User: How can a nanobody grip a site where greasy strand side chains lie among charged groups and polar loops? The protein is a DUF2948 domain-containing protein from Candidatus Pelagibacterales.

Target: MKLNAIDTEELKIIATVLQDGLIEVNDVKYLPSIRTFVVMITRFMWEEKIVNKTNYRTKAVLVFEDVLAAHARNIDQMDKAKVLELLTFNFYYNKSKNIEIELLFNNDATIKLETEVVQAKLEDQGEPWTVDEINKNNDT

Starting nanobody: QVQLVESGGGLVQPGRSLRLSCAASGYNISNAFMAWYRQAPGKQRELVASILISIYTKYADSVKGRFTISRDNGKNTVYLQMNSLKPEDTAVYYCNVIDTDYWGQGTQVTVSS

Folding the sequences together gives this model.
């Protein structure tokens, strides 16, 4: 799967595709010198579940461009192996007309990105694998 | 101790190709976010290409379709393939681990007839 988002409606589609995605803290990076936020995510393939009733996961990269600032809340960045479950995105315009994009995780963890425009990309990496059910933390 | 060593620069005629190498030691580039920058005399240093994850790459508009960034994890080396070189590509080219102080010494590329 390869998706691009240049507005908030397209960003909602990416959020739906990524629901219950699993992210290790170590796989989250903000690169301020190139204004880029990068996440490696193990996504549940909801499209396969809905259409073919198959339970697959795959690796995917999520990239946000034009990121001016990134702030984490309730995330211990030293706990590199900690797994976060992505629930959804929130977004709103701030007083400067910039966009605040909030990635919402389980246990009240959040990452807030300030951007000038919506520019996000999602791309699957490698081959999917089967799982027995929607499993947040392991291979059962 | 981290070292990045660029090589492969030189003087070439317009329309020719060069391949730059950035060999890393003391740092494992397989999990790194790597970039090539360039700086011409009297100009700002500019991002040319970056490789953020295995296959996710970005390029400056001025080099899209002509330059390709890649890496060989077995050799712990990042490459910049530069095709269809133009005089405006003349610069010192630097390898960098993005958002760190790890820079190479630079390699000169000169494109002149």
């Amino acid at each position: 799967m390869k998706l691009n988002a240049i507005d908030t409606e397209e960003l909602k589609i990416i959020a739906t595709v990524l629901q219950d995605g699993l992210i290790e803290v170590n796989d989250v990076k903000y690169l301020p010198s190139i204004r880029t936020f990068v996440v490696m995510i193990t996504r549940f393939m909801w499209e396969e579940k809905i259409v073919n009733k198959t339970n697959y996961r795959t690796k995917a990269v999520l990239v946000f461009e034009d990121v001016l600032a990134a702030h984490a809340r309730n995330i211990d960045q030293m706990d590199k192996a900690k797994v976060l479950e992505l629930l959804t995105f929130n977004f709103y315009y701030n007083k400067s007309k910039n966009i605040e994009i909030e990635l919402l995780f389980n246990n009240d963890a959040t990452i807030k990105l300030e951007t000038e425009v919506v520019q996000a990309k999602l791309e699957d990496q490698g081959e999917p694998w089967t799982v027995d059910e929607i499993n947040k933390n392991n291979d059962t | 101790q981290v070292q990045l060593v660029e090589s492969g620069g030189g003087l070439v005629q317009p329309g020719r190709s060069l391949r730059l190498s950035c060999a890393a030691s003391g740092y494992n580039i397989s999990n790194a976010f790597m970039a090539w920058y360039r700086q011409a005399p009297g100009k700002q240093r500019e991002l040319v290409a970056s490789i953020l994850i295995s296959i996710y790459t970005k390029y400056a508009d001025s080099v899209k379709g002509r330059f390709t960034i890649s890496r060989d994890n077995g050799k712990n080396t990042v490459y910049l393939q530069m095709n269809s070189l133009k005089p405006e590509d003349t610069a010192v080219y630097y390898c960098n681990v993005i958002d760190t102080d790890y820079w190479g010494q630079g390699t000169q590329v000169t494109v002149s007839s």

Advisor: It has to cover nonpolar surface without leaving polar groups buried and unpaired. All structures and outcomes here are computed, not measured, and real binding may differ. Mutations are in the nanobody, numbered sequentially rather than by an antibody scheme.

User: Say what Phe33Gln does to the interaction with the target.

Advisor: It is predicted to tighten it greatly, and this mutant becomes the working design. In CDR1, phenylalanine touches target Lys29 and Leu31, while glutamine keeps only Leu31. Binder Ile53 gains target Val39, and binder Tyr56 loses its hydrogen bond to target Glu65. These contacts don't readily explain the gain.

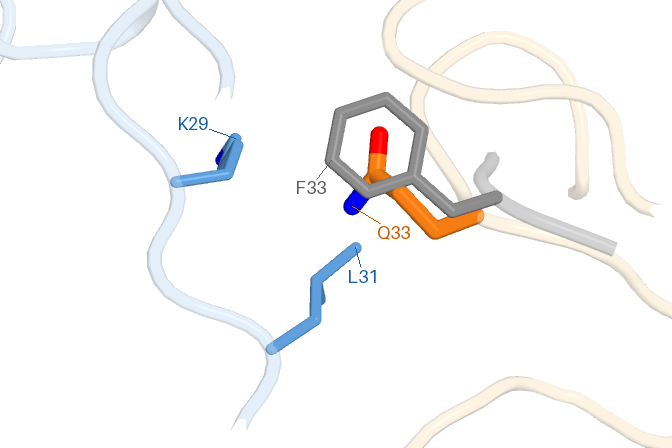
Phe33Gln beside target Lys29 and Leu31, with the old side chain gray, the new one orange and target residues blue. Only one of the repeated predictions is pictured each time, with dashes for its possible hydrogen bonds; the discussion ignores those that don't recur across predictions.

User: True or false: Tyr56Arg would boost affinity.

Advisor: False; predicted affinity falls sharply. This CDR2 tyrosine lies against target Val61, Val63 and Lys121, whereas the arginine mutant has no reliably modelled placement. A positive charge may sit poorly among valines and a lysine.

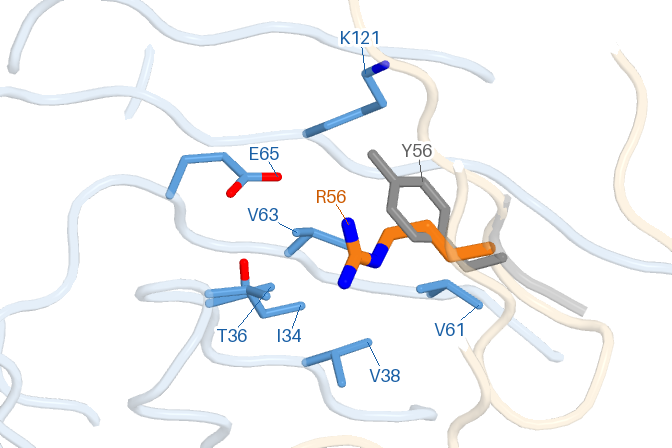
Tyr56Arg laid onto the earlier pose, near target Val61, Val63, Glu65 and Lys121.

User: How does Ile55Val change affinity?

Advisor: It raises predicted affinity, so the working design takes it on. Isoleucine in CDR2 reaches target Met40, Val61 and Gln125; valine meets only Gln125. The smaller side chain may let the loop settle more comfortably, though that is a guess.

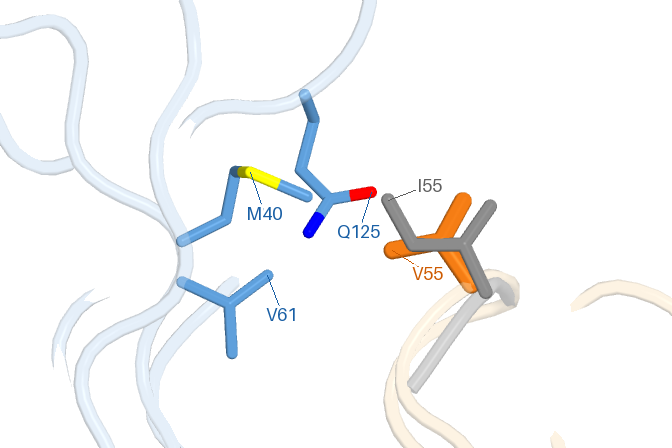
Ile55Val with target Met40, Val61 and Gln125.

User: I'm tempted to drop Tyr56Phe from the panel. Would I miss a better binder?

Advisor: No, predicted binding declines steeply. Phenylalanine keeps target Val61 and Val63 and adds Lys121 and Glu123, while binder Ser54 gains a hydrogen bond to target Gln125. However, binder Leu52 loses target Leu31 and Ile34, and binder Ile53 loses target Val39. Removing the hydroxyl seems to shift CDR2 away from useful nonpolar contacts.

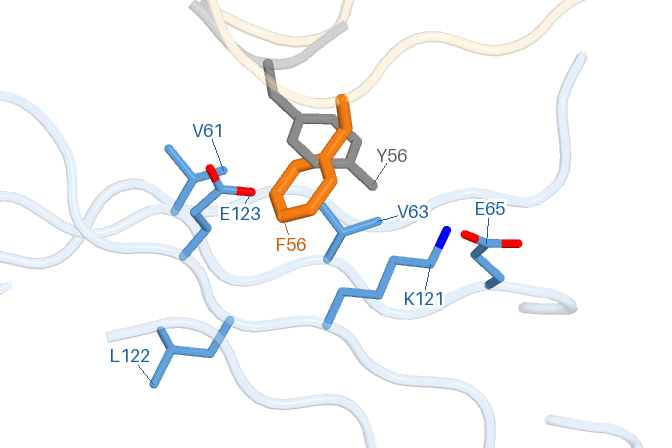
Tyr56Phe with target Val61, Val63, Lys121 and Glu123.

User: What does Lys58Ile do to the interaction?

Advisor: It loosens the modelled interaction. This lysine at the end of CDR2 forms a salt bridge with target Glu65, while isoleucine finds no lasting partner. Losing the charge pair probably accounts for the decline.

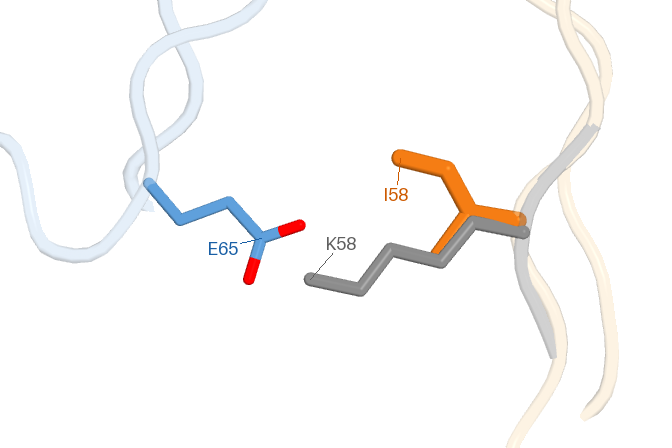
Lys58Ile beside target Glu65.

User: True or false: Leu52Gln would raise affinity.

Advisor: False; computed affinity drops a long way. This CDR2 leucine nestles against target Leu31, Ile34 and Val38. Glutamine loses Ile34, and binder Ile53 loses target Val39. An amide is costly to take out of water, and these hydrocarbon side chains presumably offer little in return.

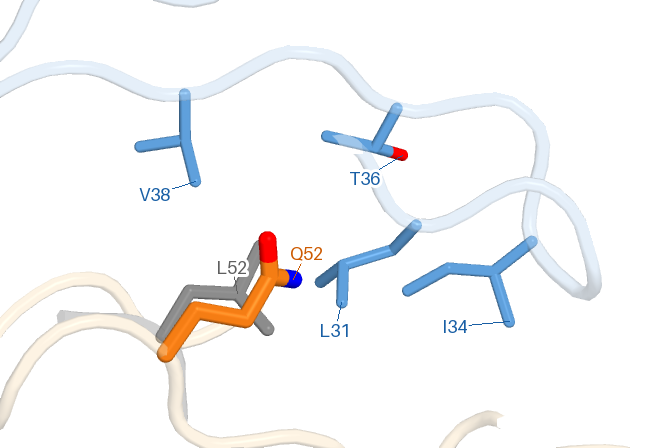
Leu52Gln among target Leu31, Ile34, Thr36 and Val38.

User: How does Ile98Leu affect affinity?

Advisor: Predicted affinity stays about level, and the working design keeps isoleucine. Both isomers touch target Leu31 and Ile34 from CDR3, suggesting that the branch point matters little at this size.

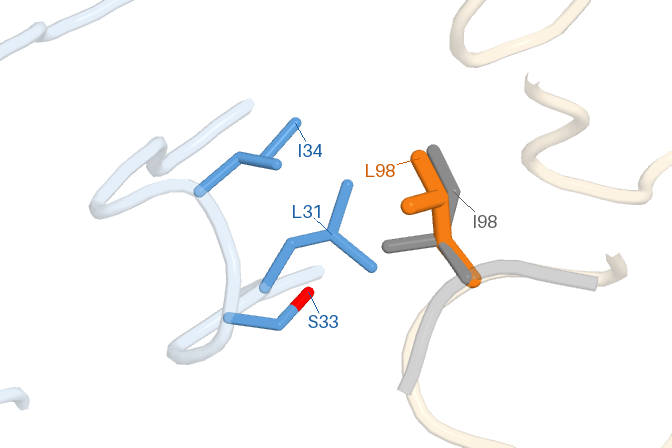
Ile98Leu with target Leu31, Ser33 and Ile34.

User: Would skipping Leu52Tyr mean missing a better binder?

Advisor: No, it is expected to bind far more weakly. Tyrosine retains leucine's contacts with target Leu31, Ile34 and Val38 and adds Thr36, so lost contacts aren't the explanation. Taken with the glutamine result, this suggests that the spot favors a compact, wholly nonpolar side chain.

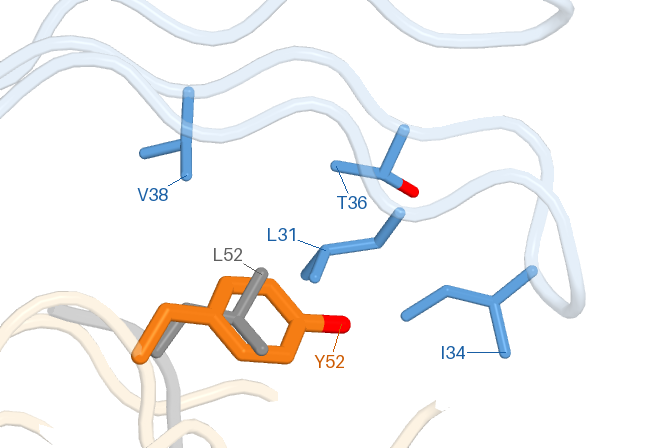
Leu52Tyr among target Leu31, Ile34, Thr36 and Val38.

User: Say what Ile53Pro does to the interaction.

Advisor: It is predicted to loosen it severely. This CDR2 isoleucine spans target Asp27, Val38, Val39, Met40 and Val61; proline holds none steadily. Binder Leu52 also loses target Leu31 and Ile34, and binder Val55 loses target Gln125. New hydrogen bonds, from binder Tyr56 to target Glu65 and from binder Lys58 to target Ile34's backbone, don't compensate. Proline's constrained backbone probably reshapes the loop.

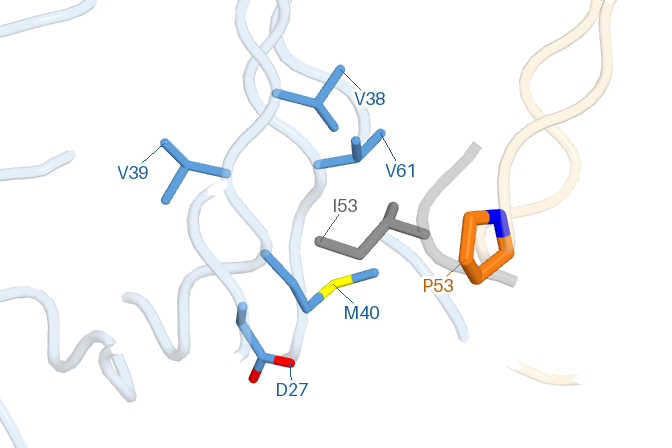
Ile53Pro with target Asp27, Val38, Val39, Met40 and Val61.

User: True or false: Tyr56Asp would improve affinity.

Advisor: False; modelled affinity goes far down. Aspartate trades the ring's contacts with target Val61 and Val63 for a salt bridge to Lys121, but also lies near the like-charged Glu65. Binder Leu52 loses target Leu31, and binder Ile53 loses target Val39. Repulsion and lost packing plausibly outweigh the new pair.

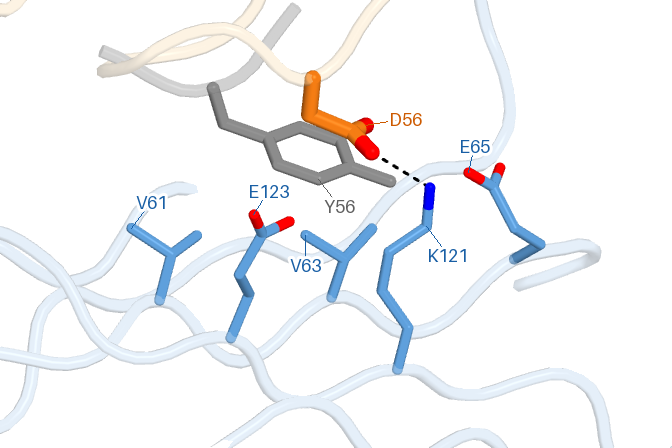
Tyr56Asp with target Val61, Val63, Glu65 and Lys121.

User: How does Tyr56Arg change affinity now that the working design has Val55?

Advisor: It again lowers predicted affinity greatly. Tyrosine rests on target Val61 and Val63, but the arginine mutant cannot be placed with confidence, so its contacts are unknown. With phenylalanine and aspartate also faring poorly, both ring and hydroxyl appear to matter.

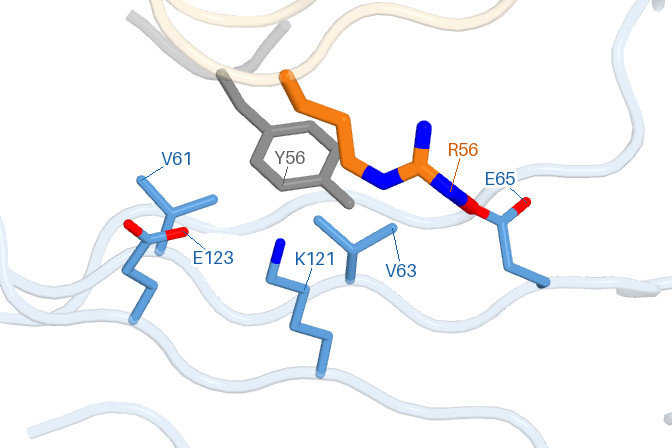
Tyr56Arg near target Val61, Val63, Glu65, Lys121 and Glu123.

User: If I leave out Ile98Val, do I lose a better binder?

Advisor: No, predicted binding declines. Valine touches the same target residues as isoleucine, Leu31 and Ile34. Since leucine is tolerated, having one carbon fewer probably leaves that surface less well covered.

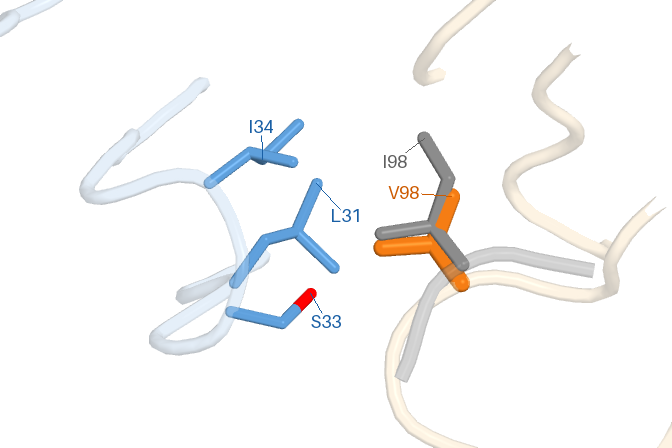
Ile98Val with target Leu31, Ser33 and Ile34.

User: What does Asp99Val do to the interaction?

Advisor: It greatly weakens the predicted interaction. This CDR3 aspartate touches target Leu31, Pro32 and Ser33, hydrogen bonding to both the backbone and side chain of Ser33. With valine, the nanobody docks differently, putting that residue against target Asp27, Val38 and Met40. The hydrogen bonds likely help fix the original orientation.

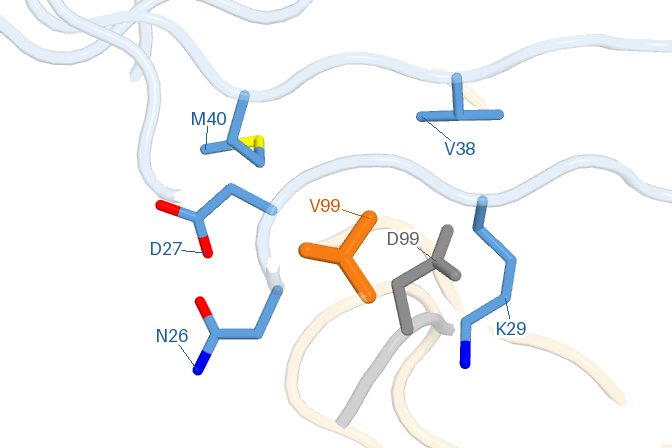
Asp99Val with the old binder laid onto the new pose, near target Asp27, Val38 and Met40.

User: True or false: Ile53Lys would boost affinity.

Advisor: False; computed affinity goes down. Lysine keeps target Asp27 and Val38 and hydrogen bonds to Asp27's backbone, but gives up Val39, Met40 and Val61. The polar bond apparently doesn't repay the lost nonpolar cover.

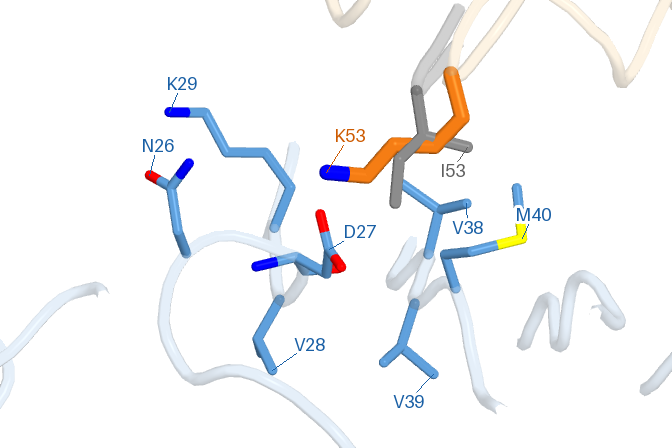
Ile53Lys with target Asp27, Val38, Val39 and Met40.

User: How does Ile53Leu change affinity?

Advisor: It raises predicted affinity and joins the working design. Leucine keeps target Asp27, Val38, Val39 and Met40, losing only Val61. Its branch lies farther from the backbone, which may fit this patch better, though the contacts alone don't show why.

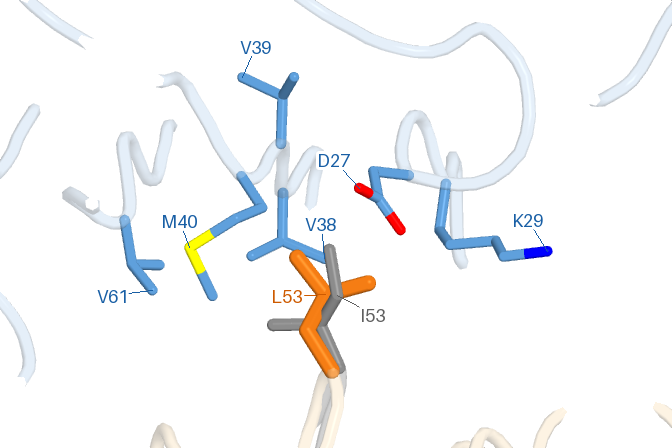
Ile53Leu with target Asp27, Val38, Val39, Met40 and Val61.

User: Which design comes out best overall?

Advisor: The one carrying Phe33Gln, Ile55Val and Ile53Leu. It is predicted to bind far better than the starting nanobody, with a confidently modelled interface.

Final nanobody: QVQLVESGGGLVQPGRSLRLSCAASGYNISNAQMAWYRQAPGKQRELVASILLSVYTKYADSVKGRFTISRDNGKNTVYLQMNSLKPEDTAVYYCNVIDTDYWGQGTQVTVSS

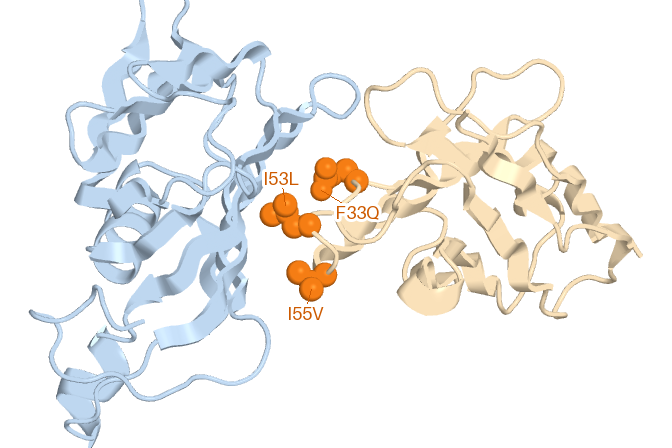
The final complex, with the target pale blue, the binder pale orange and the side chains at 33, 53 and 55 as orange spheres.

User: So what does this target want from a binder?

Advisor: The predictions favor well-fitted aliphatic side chains over its nonpolar patches. Binder Leu52 covers target Leu31, Ile34 and Val38, and binder Leu53 covers target Val38, Val39 and Met40. Binder position 98 takes isoleucine or leucine against target Leu31 and Ile34, while 56 prefers tyrosine over target Val61 and Val63.

Two polar anchors are also favored: binder Asp99 on target Ser33, and binder Lys58 paired with target Glu65. Glutamine beats phenylalanine at binder position 33, and valine beats isoleucine at 55.

In the binder, the predictions argue against glutamine or tyrosine at 52, proline or lysine at 53, charge or a missing hydroxyl at 56, valine at 98, and greasy replacements for either anchor. Extra contacts alone are a poor guide, as several favored mutations leave the new side chain touching fewer target residues.